What does this ECF sigma factor ask of a minibinder?

What is the target? It is an RNA polymerase sigma-70 factor of the ECF subfamily, from Geodermatophilus sp. DSM 45219, and the sequence used may be only one domain of it. Sigma factors direct RNA polymerase to particular promoters.

Target sequence: MTAAPRALTAAEAGVLAALLTVDFPGVEALREQARTVRAAPGCECGCGTIDLHPAGGPPAGVRDRVPVEATVVGPAGEPVGLLLLFVDDGRLSALEVAPLGDLPLAMPPPDRVTDVAASDPGAVGR

What does its binding site look like? Strands supply a largely nonpolar surface, with Leu82, Leu84, Phe86, Ala98 and Pro99, edged by the acidic Glu69 and Glu96. Loops add Arg65, Val66, Leu100, Gly101, Asp102 and Asp115, among others. A binder here meets greasy patches and charges side by side.

What is the starting point? It is a 63-residue minibinder that meets the site mainly through two helices. Mutations are tried on the working design, which changes only when a new design is superior.

Starting binder: GLRVFRYFYNYLKPRAKKSGGKVKLSENTKNRLRRYLYYYKGYEDDEEEREQKEYIIKILKNQ

Predicted structure:
């Protein structure tokens, strides 16, 4: 049978919270969804990517599939990966860890997450 | 545009120039780039992002 969704780890919850600190249209609904969201494995590549399964909260008025991105840094402050928050049909759907190098990258601790920003900051700055 | 396309574009382009267009990518990196191109919508009216995506596709075809 498919694995049941599980609670987020402390790192996963912290990263999601960090990404959702950004203000953009629809973020309040996503923050509500995050209160109950559960995780499932997101890929077979060995990276920390997880699928997200919110159990509550209203659908968000988010148009973009990837409303928020961030950079993952290594111990020396060098970029080692990217984080992408996916939203499908107004609901949190995945938290992707995208390594910049060849090695898999686990979900980082939140203190290694930097440059959190909306992927399209309301088109105002474009 | 999405950072993922900008970062890989900026990673690949100088390396391709130095090696005469020959950039060897691991299978893991190739699979990740293909997934990003397939699943990420990005911003259709962003010319720079479109160019970045097209360049990445070109590099993948030359593997």
């Amino acid at each position: 049978m498919t694995a049941a969704p599980r609670a987020l780890t402390a790192a996963e919850a912290g990263v999601l919270a960090a990404l959702l600190t950004v203000d953009f249209p629809g973020v309040e609904a996503l923050r509500e969804q995050a209160r109950t969201v559960r995780a499932a494995p997101g890929c077979e590549c060995g990276c920390g990517t997880i699928d997200l399964h919110p159990a509550g909260g209203p659908p968000a008025g988010v148009r973009d599939r990837v409303p928020v991105e961030a950079t993952v840094v290594g111990p020396a402050g060098e970029p080692v990966g990217l984080l992408l928050l996916f939203v499908d049909d107004g609901r949190l759907s995945a938290l992707e860890v995208a390594p910049l190098g060849d090695l898999p990258l686990a979900m980082p601790p939140p203190d290694r997450v930097t440059d959190v920003a909306a992927s399209d900051p309301g088109a105002v700055g474009r | 545009g999405l950072r993922v396309f900008r970062y890989f574009y900026n990673y690949l382009k100088p390396r391709a120039k130095k090696s005469g267009g020959k950039v060897k990518l691991s299978e893991n990196t190739k699979n990740r780039l293909r997934r990003y191109l397939y699943y990420y919508k990005g911003y259709e009216d962003d010319e720079e992002e479109r160019e970045q995506k097209e360049y990445i596709i070109k590099i993948l075809k030359n593997q």

How are the effects known? Structures and outcomes alike are computed, not measured: each reported effect rests on an interface score from a structure prediction model. Whether any of these designs really binds is unknown.

1. What does Y39E do, placing an acid in the binder's helix 2? Predicted binding is essentially unchanged, so the working design keeps Tyr39. The tyrosine's backbone hydrogen-bonds to target Arg65; Glu39 forms a salt bridge with that same arginine instead. Opposite charges make this a sensible partnership, but the binder also shifts, and Asn28 and Arg32 lose their hydrogen bonds to the backbones of Asp102 and Gly101. These losses may offset the new salt bridge.

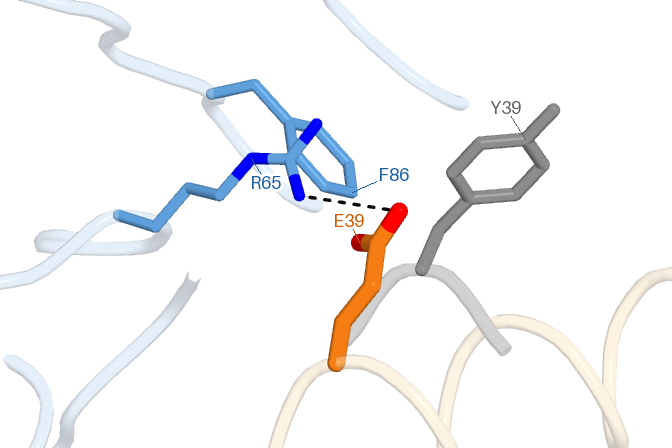
Close-up of Y39E, with the old side chain gray, the new one orange, and target residues Arg65 and Phe86 blue. Each close-up shows one of several predicted models, with close polar atoms joined by dashes; some don't hold up in repeat predictions, and the text doesn't count them.

2. Can a large aromatic help at a loop position that touches nothing? The mutation is D46W, and it is inferior by the score; Asp46 stays. The aspartate has no lasting contact with the target, and the model does not place Trp46 reliably. The contacts therefore don't explain the predicted loss.

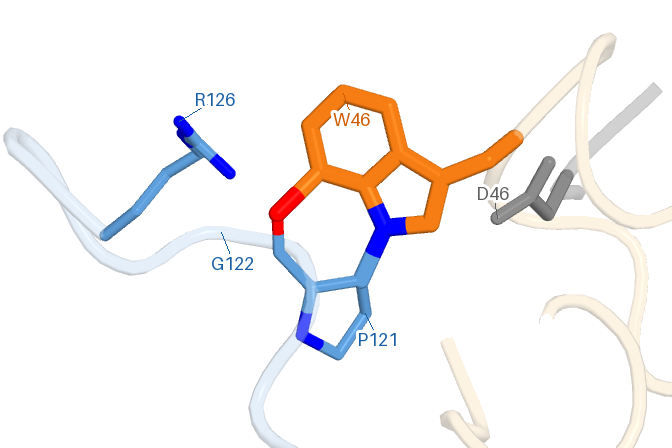
Close-up of D46W, with target residues Pro121, Gly122 and Arg126.

3. Does helix 2 need its arginine at position 32, or will the nonpolar R32I do? The mutation is expected to hurt, and Arg32 is kept. In the working design, Arg32 lies against target Pro99 and its side chain hydrogen-bonds to the backbone of Gly101. Isoleucine's side chain cannot form hydrogen bonds, which probably contributes to the loss, though its own placement is uncertain.

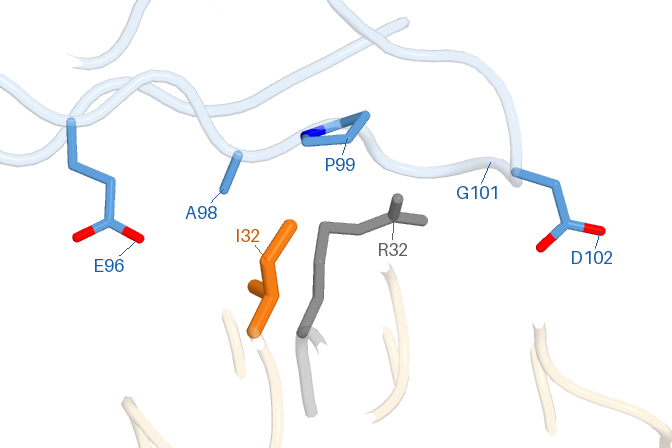
Close-up of R32I, with target residues Glu96, Ala98, Pro99, Gly101 and Asp102.

4. What if two charged residues change at once, with R3H at the start of helix 1 and D45Y in a loop? Predicted binding is weaker, and neither mutation is carried forward. Arg3 contacts Glu69, Ala70, Leu82 and Asp115 and hydrogen-bonds to Thr71, while Asp45 forms a salt bridge with Arg126. The new side chains have no dependable modelled position, and the pair cannot be separated, so the cause stays open.

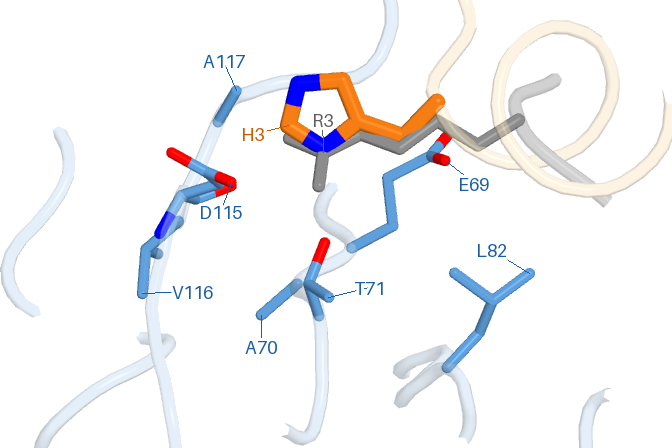
Close-up of R3H, with target residues Glu69, Ala70, Thr71, Leu82, Asp115, Val116 and Ala117.

5. How much does the salt bridge from binder Asp45 to target Arg126 matter? D45N tests it alone, and the score shows no real change; the working design keeps Asp45. Asparagine is similar in size but uncharged, and it makes no lasting contact with the target. The salt bridge disappears at little predicted cost, which suggests that it contributes little.

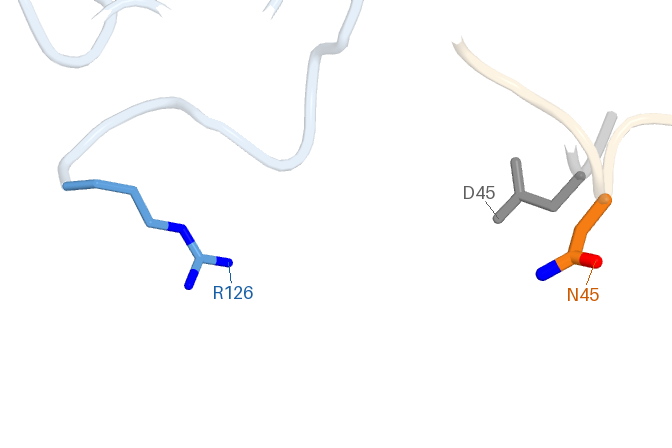
Close-up of D45N, with target residue Arg126.

6. Can R3L, N10E and N28Q work together? They are expected neither to help nor to hurt noticeably, and none is adopted. Leu3 keeps the backbone hydrogen bond to Glu69 but gives up the arginine's side-chain hydrogen bonds. Glu10, like Asn10, touches nothing lasting. Gln28 exchanges a hydrogen bond to the Asp102 backbone for contact with Cys45. The binder also shifts: Ser26 and Thr29 lose hydrogen bonds to Asp102, while Arg32 gains a salt bridge with Glu96. Gains and losses may roughly cancel.

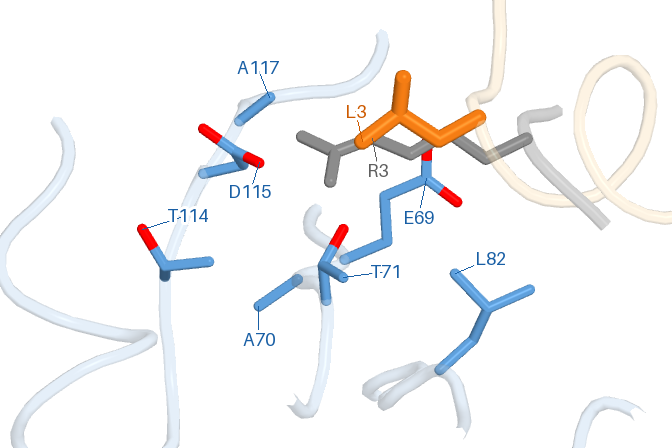
Close-up of R3L, with target residues Glu69, Ala70, Thr71, Leu82, Thr114, Asp115 and Ala117.

7. What follows from V4Y in helix 1 combined with R32D in helix 2? A predicted loss, so Val4 and Arg32 remain. Val4 sits against Leu82, and Arg32 meets Pro99 and the Gly101 backbone. Neither replacement is placed reliably. Asp32 would bring negative charge near target Asp102, a plausible source of repulsion, but the tyrosine could be equally responsible.

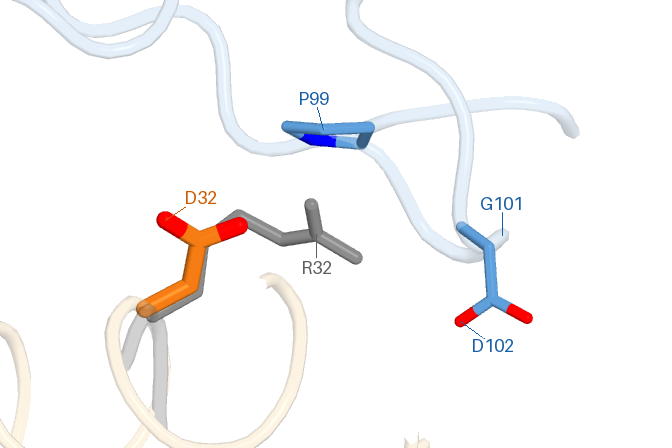
Close-up of R32D, laid onto the earlier design's pose, with target residues Pro99, Gly101 and Asp102.

8. Is an aromatic ring needed at position 7 of helix 1, or does Y7L serve? The leucine design is far superior by the score and becomes the working design. Tyr7 touches Leu82 and Leu100; Leu7 keeps Leu82 and meets Thr71 instead. Nearby, Tyr11 now covers Leu100 and Gly101, and Arg32 reaches Ala98, although Leu2, Arg3 and Asn28 each lose a contact. A smaller, wholly nonpolar side chain probably suits the greasy Leu82 better.

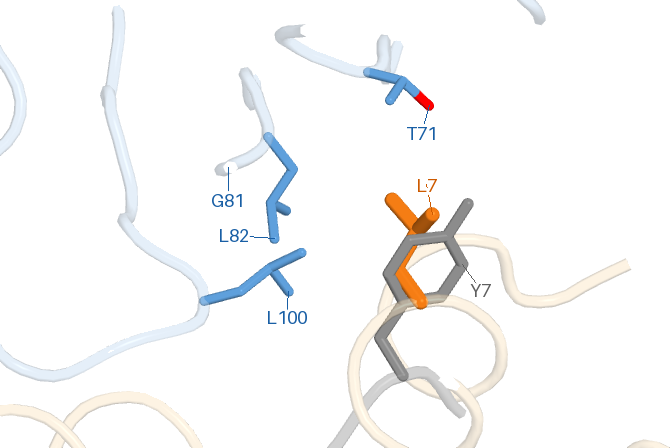
Close-up of Y7L, with target residues Thr71, Gly81, Leu82 and Leu100.

9. With Leu7 in place, what do R3A and the loop mutation L25P change together? Very little: predicted binding stays about level, and both are left out. Ala3 loses the arginine's contact with Asp115 and the hydrogen bond to its backbone, but retains the backbone hydrogen bond to Glu69. Pro25 only grazes Asp102, where Leu25 had no lasting contact. The retained backbone bond may help explain the small effect.

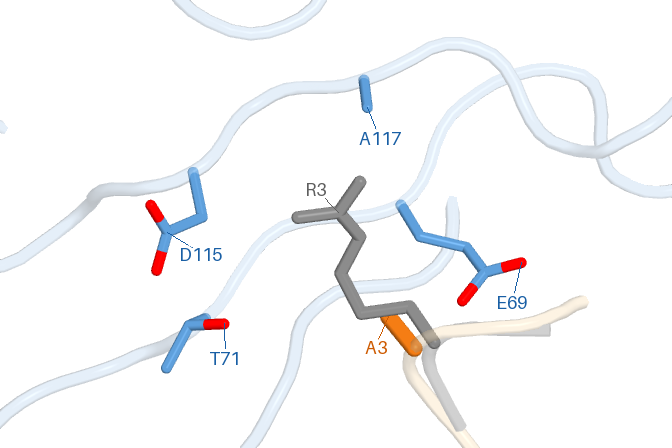
Close-up of R3A, with target residues Glu69, Thr71, Asp115 and Ala117.

10. Would a larger nonpolar side chain fill the space at position 4 better, as in V4F? It is expected to hurt, and Val4 stays. Valine touches both Leu82 and Leu84; phenylalanine keeps only Leu82. Arg32 gains a salt bridge with Glu96, yet the overall prediction still falls. The ring is probably too bulky for this spot.

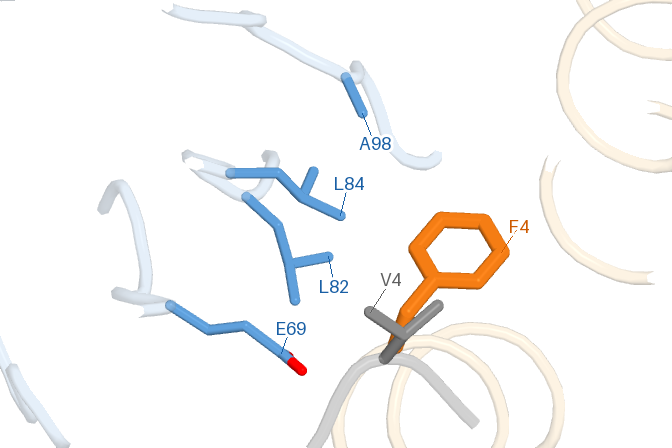
Close-up of V4F, with target residues Glu69, Leu82, Leu84 and Ala98.

11. What does the pair N28Q in helix 2 and E44R in the loop after it bring? A predicted gain, and both mutations join the working design. Gln28 brushes Cys45 much as Asn28 did. Arg44 lightly meets Asp120, where Glu44 had no lasting contact, and Tyr43 gains a side-chain hydrogen bond to the Val66 backbone. Replacing a negative charge near Asp120 with a positive one may help, but the two mutations are not tested apart.

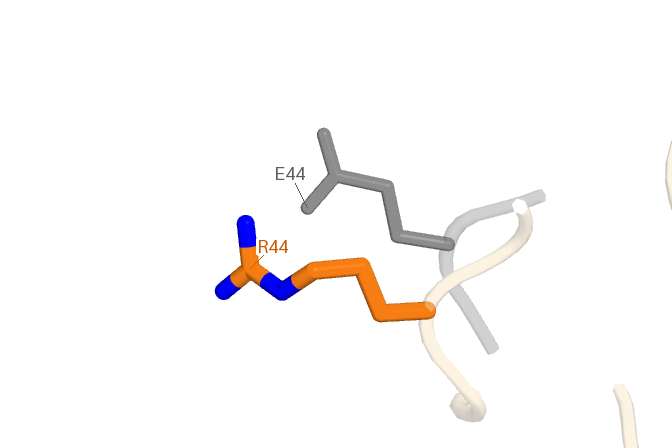
Close-up of E44R, with no target residue close enough to be drawn.

12. Does Arg3 earn its place now, or can R3L replace it alone? The score barely separates the two, so arginine is retained. Leu3 keeps the backbone hydrogen bond to Glu69 and adds contact with Ala70, but loses the side-chain hydrogen bond to the Asp115 backbone. Tyr43 also drops contacts with Val66, Ser119 and Asp120. The shared backbone bond may be part of why the swap is tolerated.

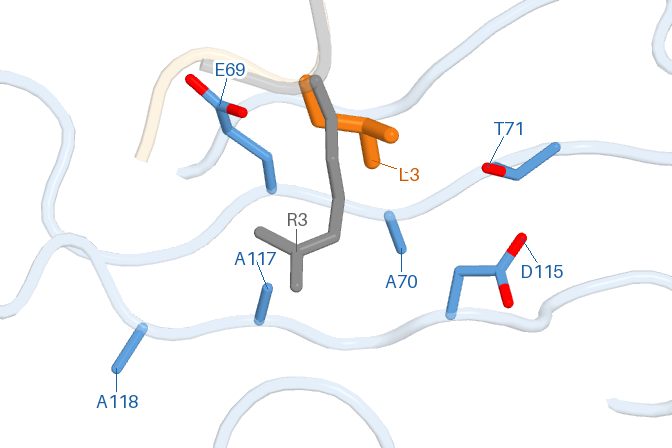
Close-up of R3L, with target residues Glu69, Ala70, Thr71, Asp115, Ala117 and Ala118.

13. Can a still larger aromatic improve helix 1 at position 8, through F8W? Predicted binding is weaker, and Phe8 stays. Phenylalanine touches Leu82 and Leu100, whereas tryptophan keeps Leu100, gains Gly101 and loses Leu82. Tyr43 also loses its contacts with Asp64 and Val66, despite small gains elsewhere. The extra bulk probably costs more than it returns.

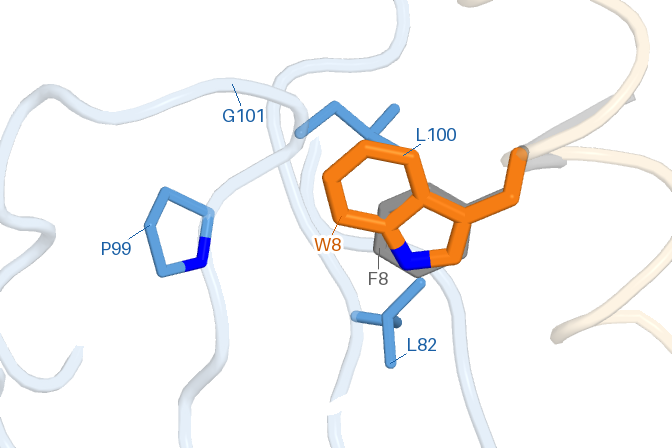
Close-up of F8W, with target residues Leu82, Pro99, Leu100 and Gly101.

14. What happens when L2T and S26A, both in loops, arrive with Y40W in helix 2? The trio is superior by the score and is carried forward whole. Thr2 hydrogen-bonds to Glu69, which Leu2 only grazed. Ala26 makes a backbone hydrogen bond to Asp102. Trp40 keeps Val66 but gives up Leu84 and a hydrogen bond to Glu69. Arg3 gains a salt bridge with Glu69, while Val4 and Tyr43 lose contacts. A polar threonine plausibly suits the acidic Glu69, but no single mutation can claim the gain.

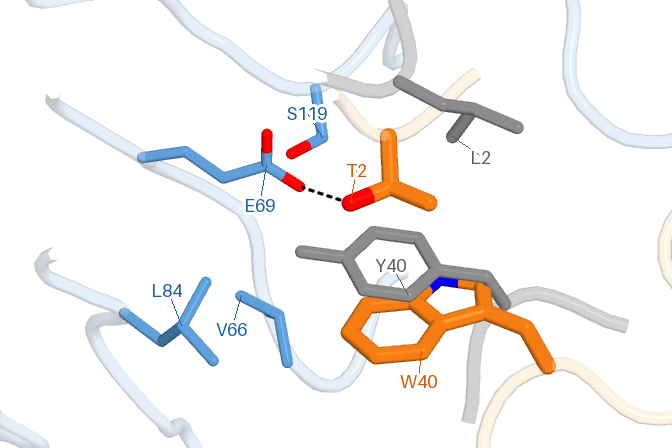
Close-up of Y40W and L2T, with target residues Val66, Glu69, Leu84 and Ser119.

15. Is the hydroxyl of Tyr39 useful, or does Y39F do as well without it? Removing it brings a predicted gain, and Phe39 enters the working design. Tyrosine lies against Arg65 and Phe86; phenylalanine keeps both and adds Val66. Arg3 also gains a side-chain hydrogen bond to the Glu69 backbone. Losing a polar group beside Val66 and Phe86 is a likely reason for the improvement.

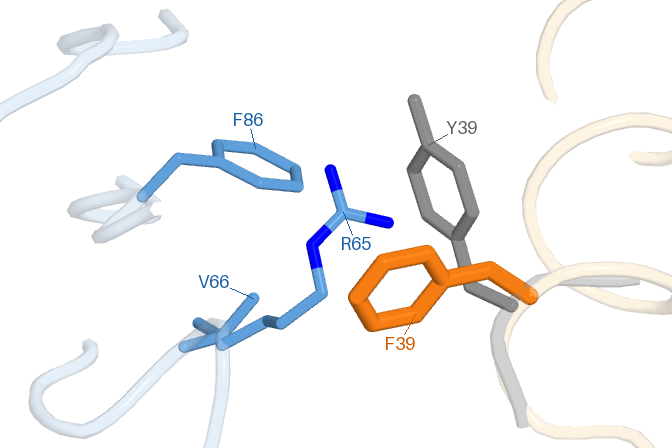
Close-up of Y39F, with target residues Arg65, Val66 and Phe86.

16. Leucine and isoleucine are equally large and greasy, so does L7I matter? It is expected to hurt, and Leu7 stays. Ile7 keeps Leu82 and even adds Leu100, while Val4 gains Leu82. Against that, Arg3 loses contacts with Glu69, Ala70 and Thr71. The side chains differ only in where they branch, so shape may matter here, but the contacts do not settle it.

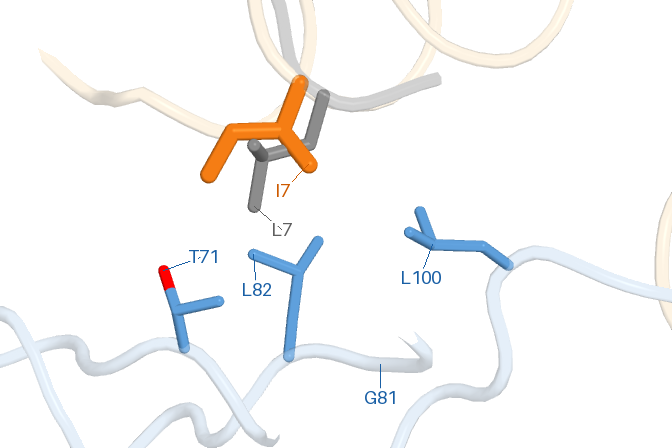
Close-up of L7I, with target residues Thr71, Gly81, Leu82 and Leu100.

Which design is best overall? It is design 15, which differs from the start by L2T, Y7L, S26A, N28Q, Y39F, Y40W and E44R. Its predicted advantage over the starting binder is large.

Final binder: GTRVFRLFYNYLKPRAKKSGGKVKLAEQTKNRLRRYLYFWKGYRDDEEEREQKEYIIKILKNQ

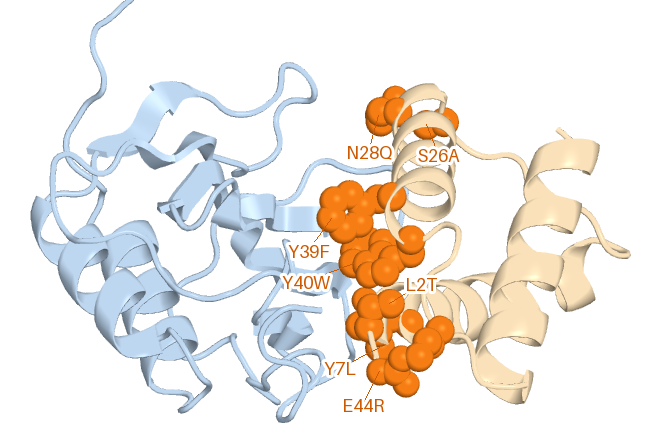
The whole final complex, with the target pale blue, the binder pale orange, and the side chains that differ from the start shown as orange spheres.

What does this target want from a binder? The predictions favor compact nonpolar side chains from helix 1 against Leu82 and Leu84: leucine at position 7, where tyrosine and isoleucine both score lower, and valine at position 4, where phenylalanine hurts. Phenylalanine at position 8 covers Leu82 and Leu100 better than tryptophan does. In helix 2, phenylalanine at position 39 suits Arg65, Val66 and Phe86.

Where does polarity belong? Arginine at position 32 is favored beside Ala98 and Pro99: isoleucine hurts, and aspartate appears only in a losing pair. Arg35 and Tyr36 meet Glu96 in the final model, but neither is tested by mutation. Position 3 is more forgiving, since leucine alone changes little; histidine appears only in a losing pair. Its backbone hydrogen bond to Glu69 recurs across the tolerated variants.

What remains uncertain, and what is best avoided? Thr2, Ala26 and Trp40 are favored only as a group, as are Gln28 and Arg44. The salt bridge from Asp45 to Arg126 seems dispensable. The predictions advise against extra bulk at positions 4 and 8, against tryptophan at position 46, and against giving up the arginine at position 32.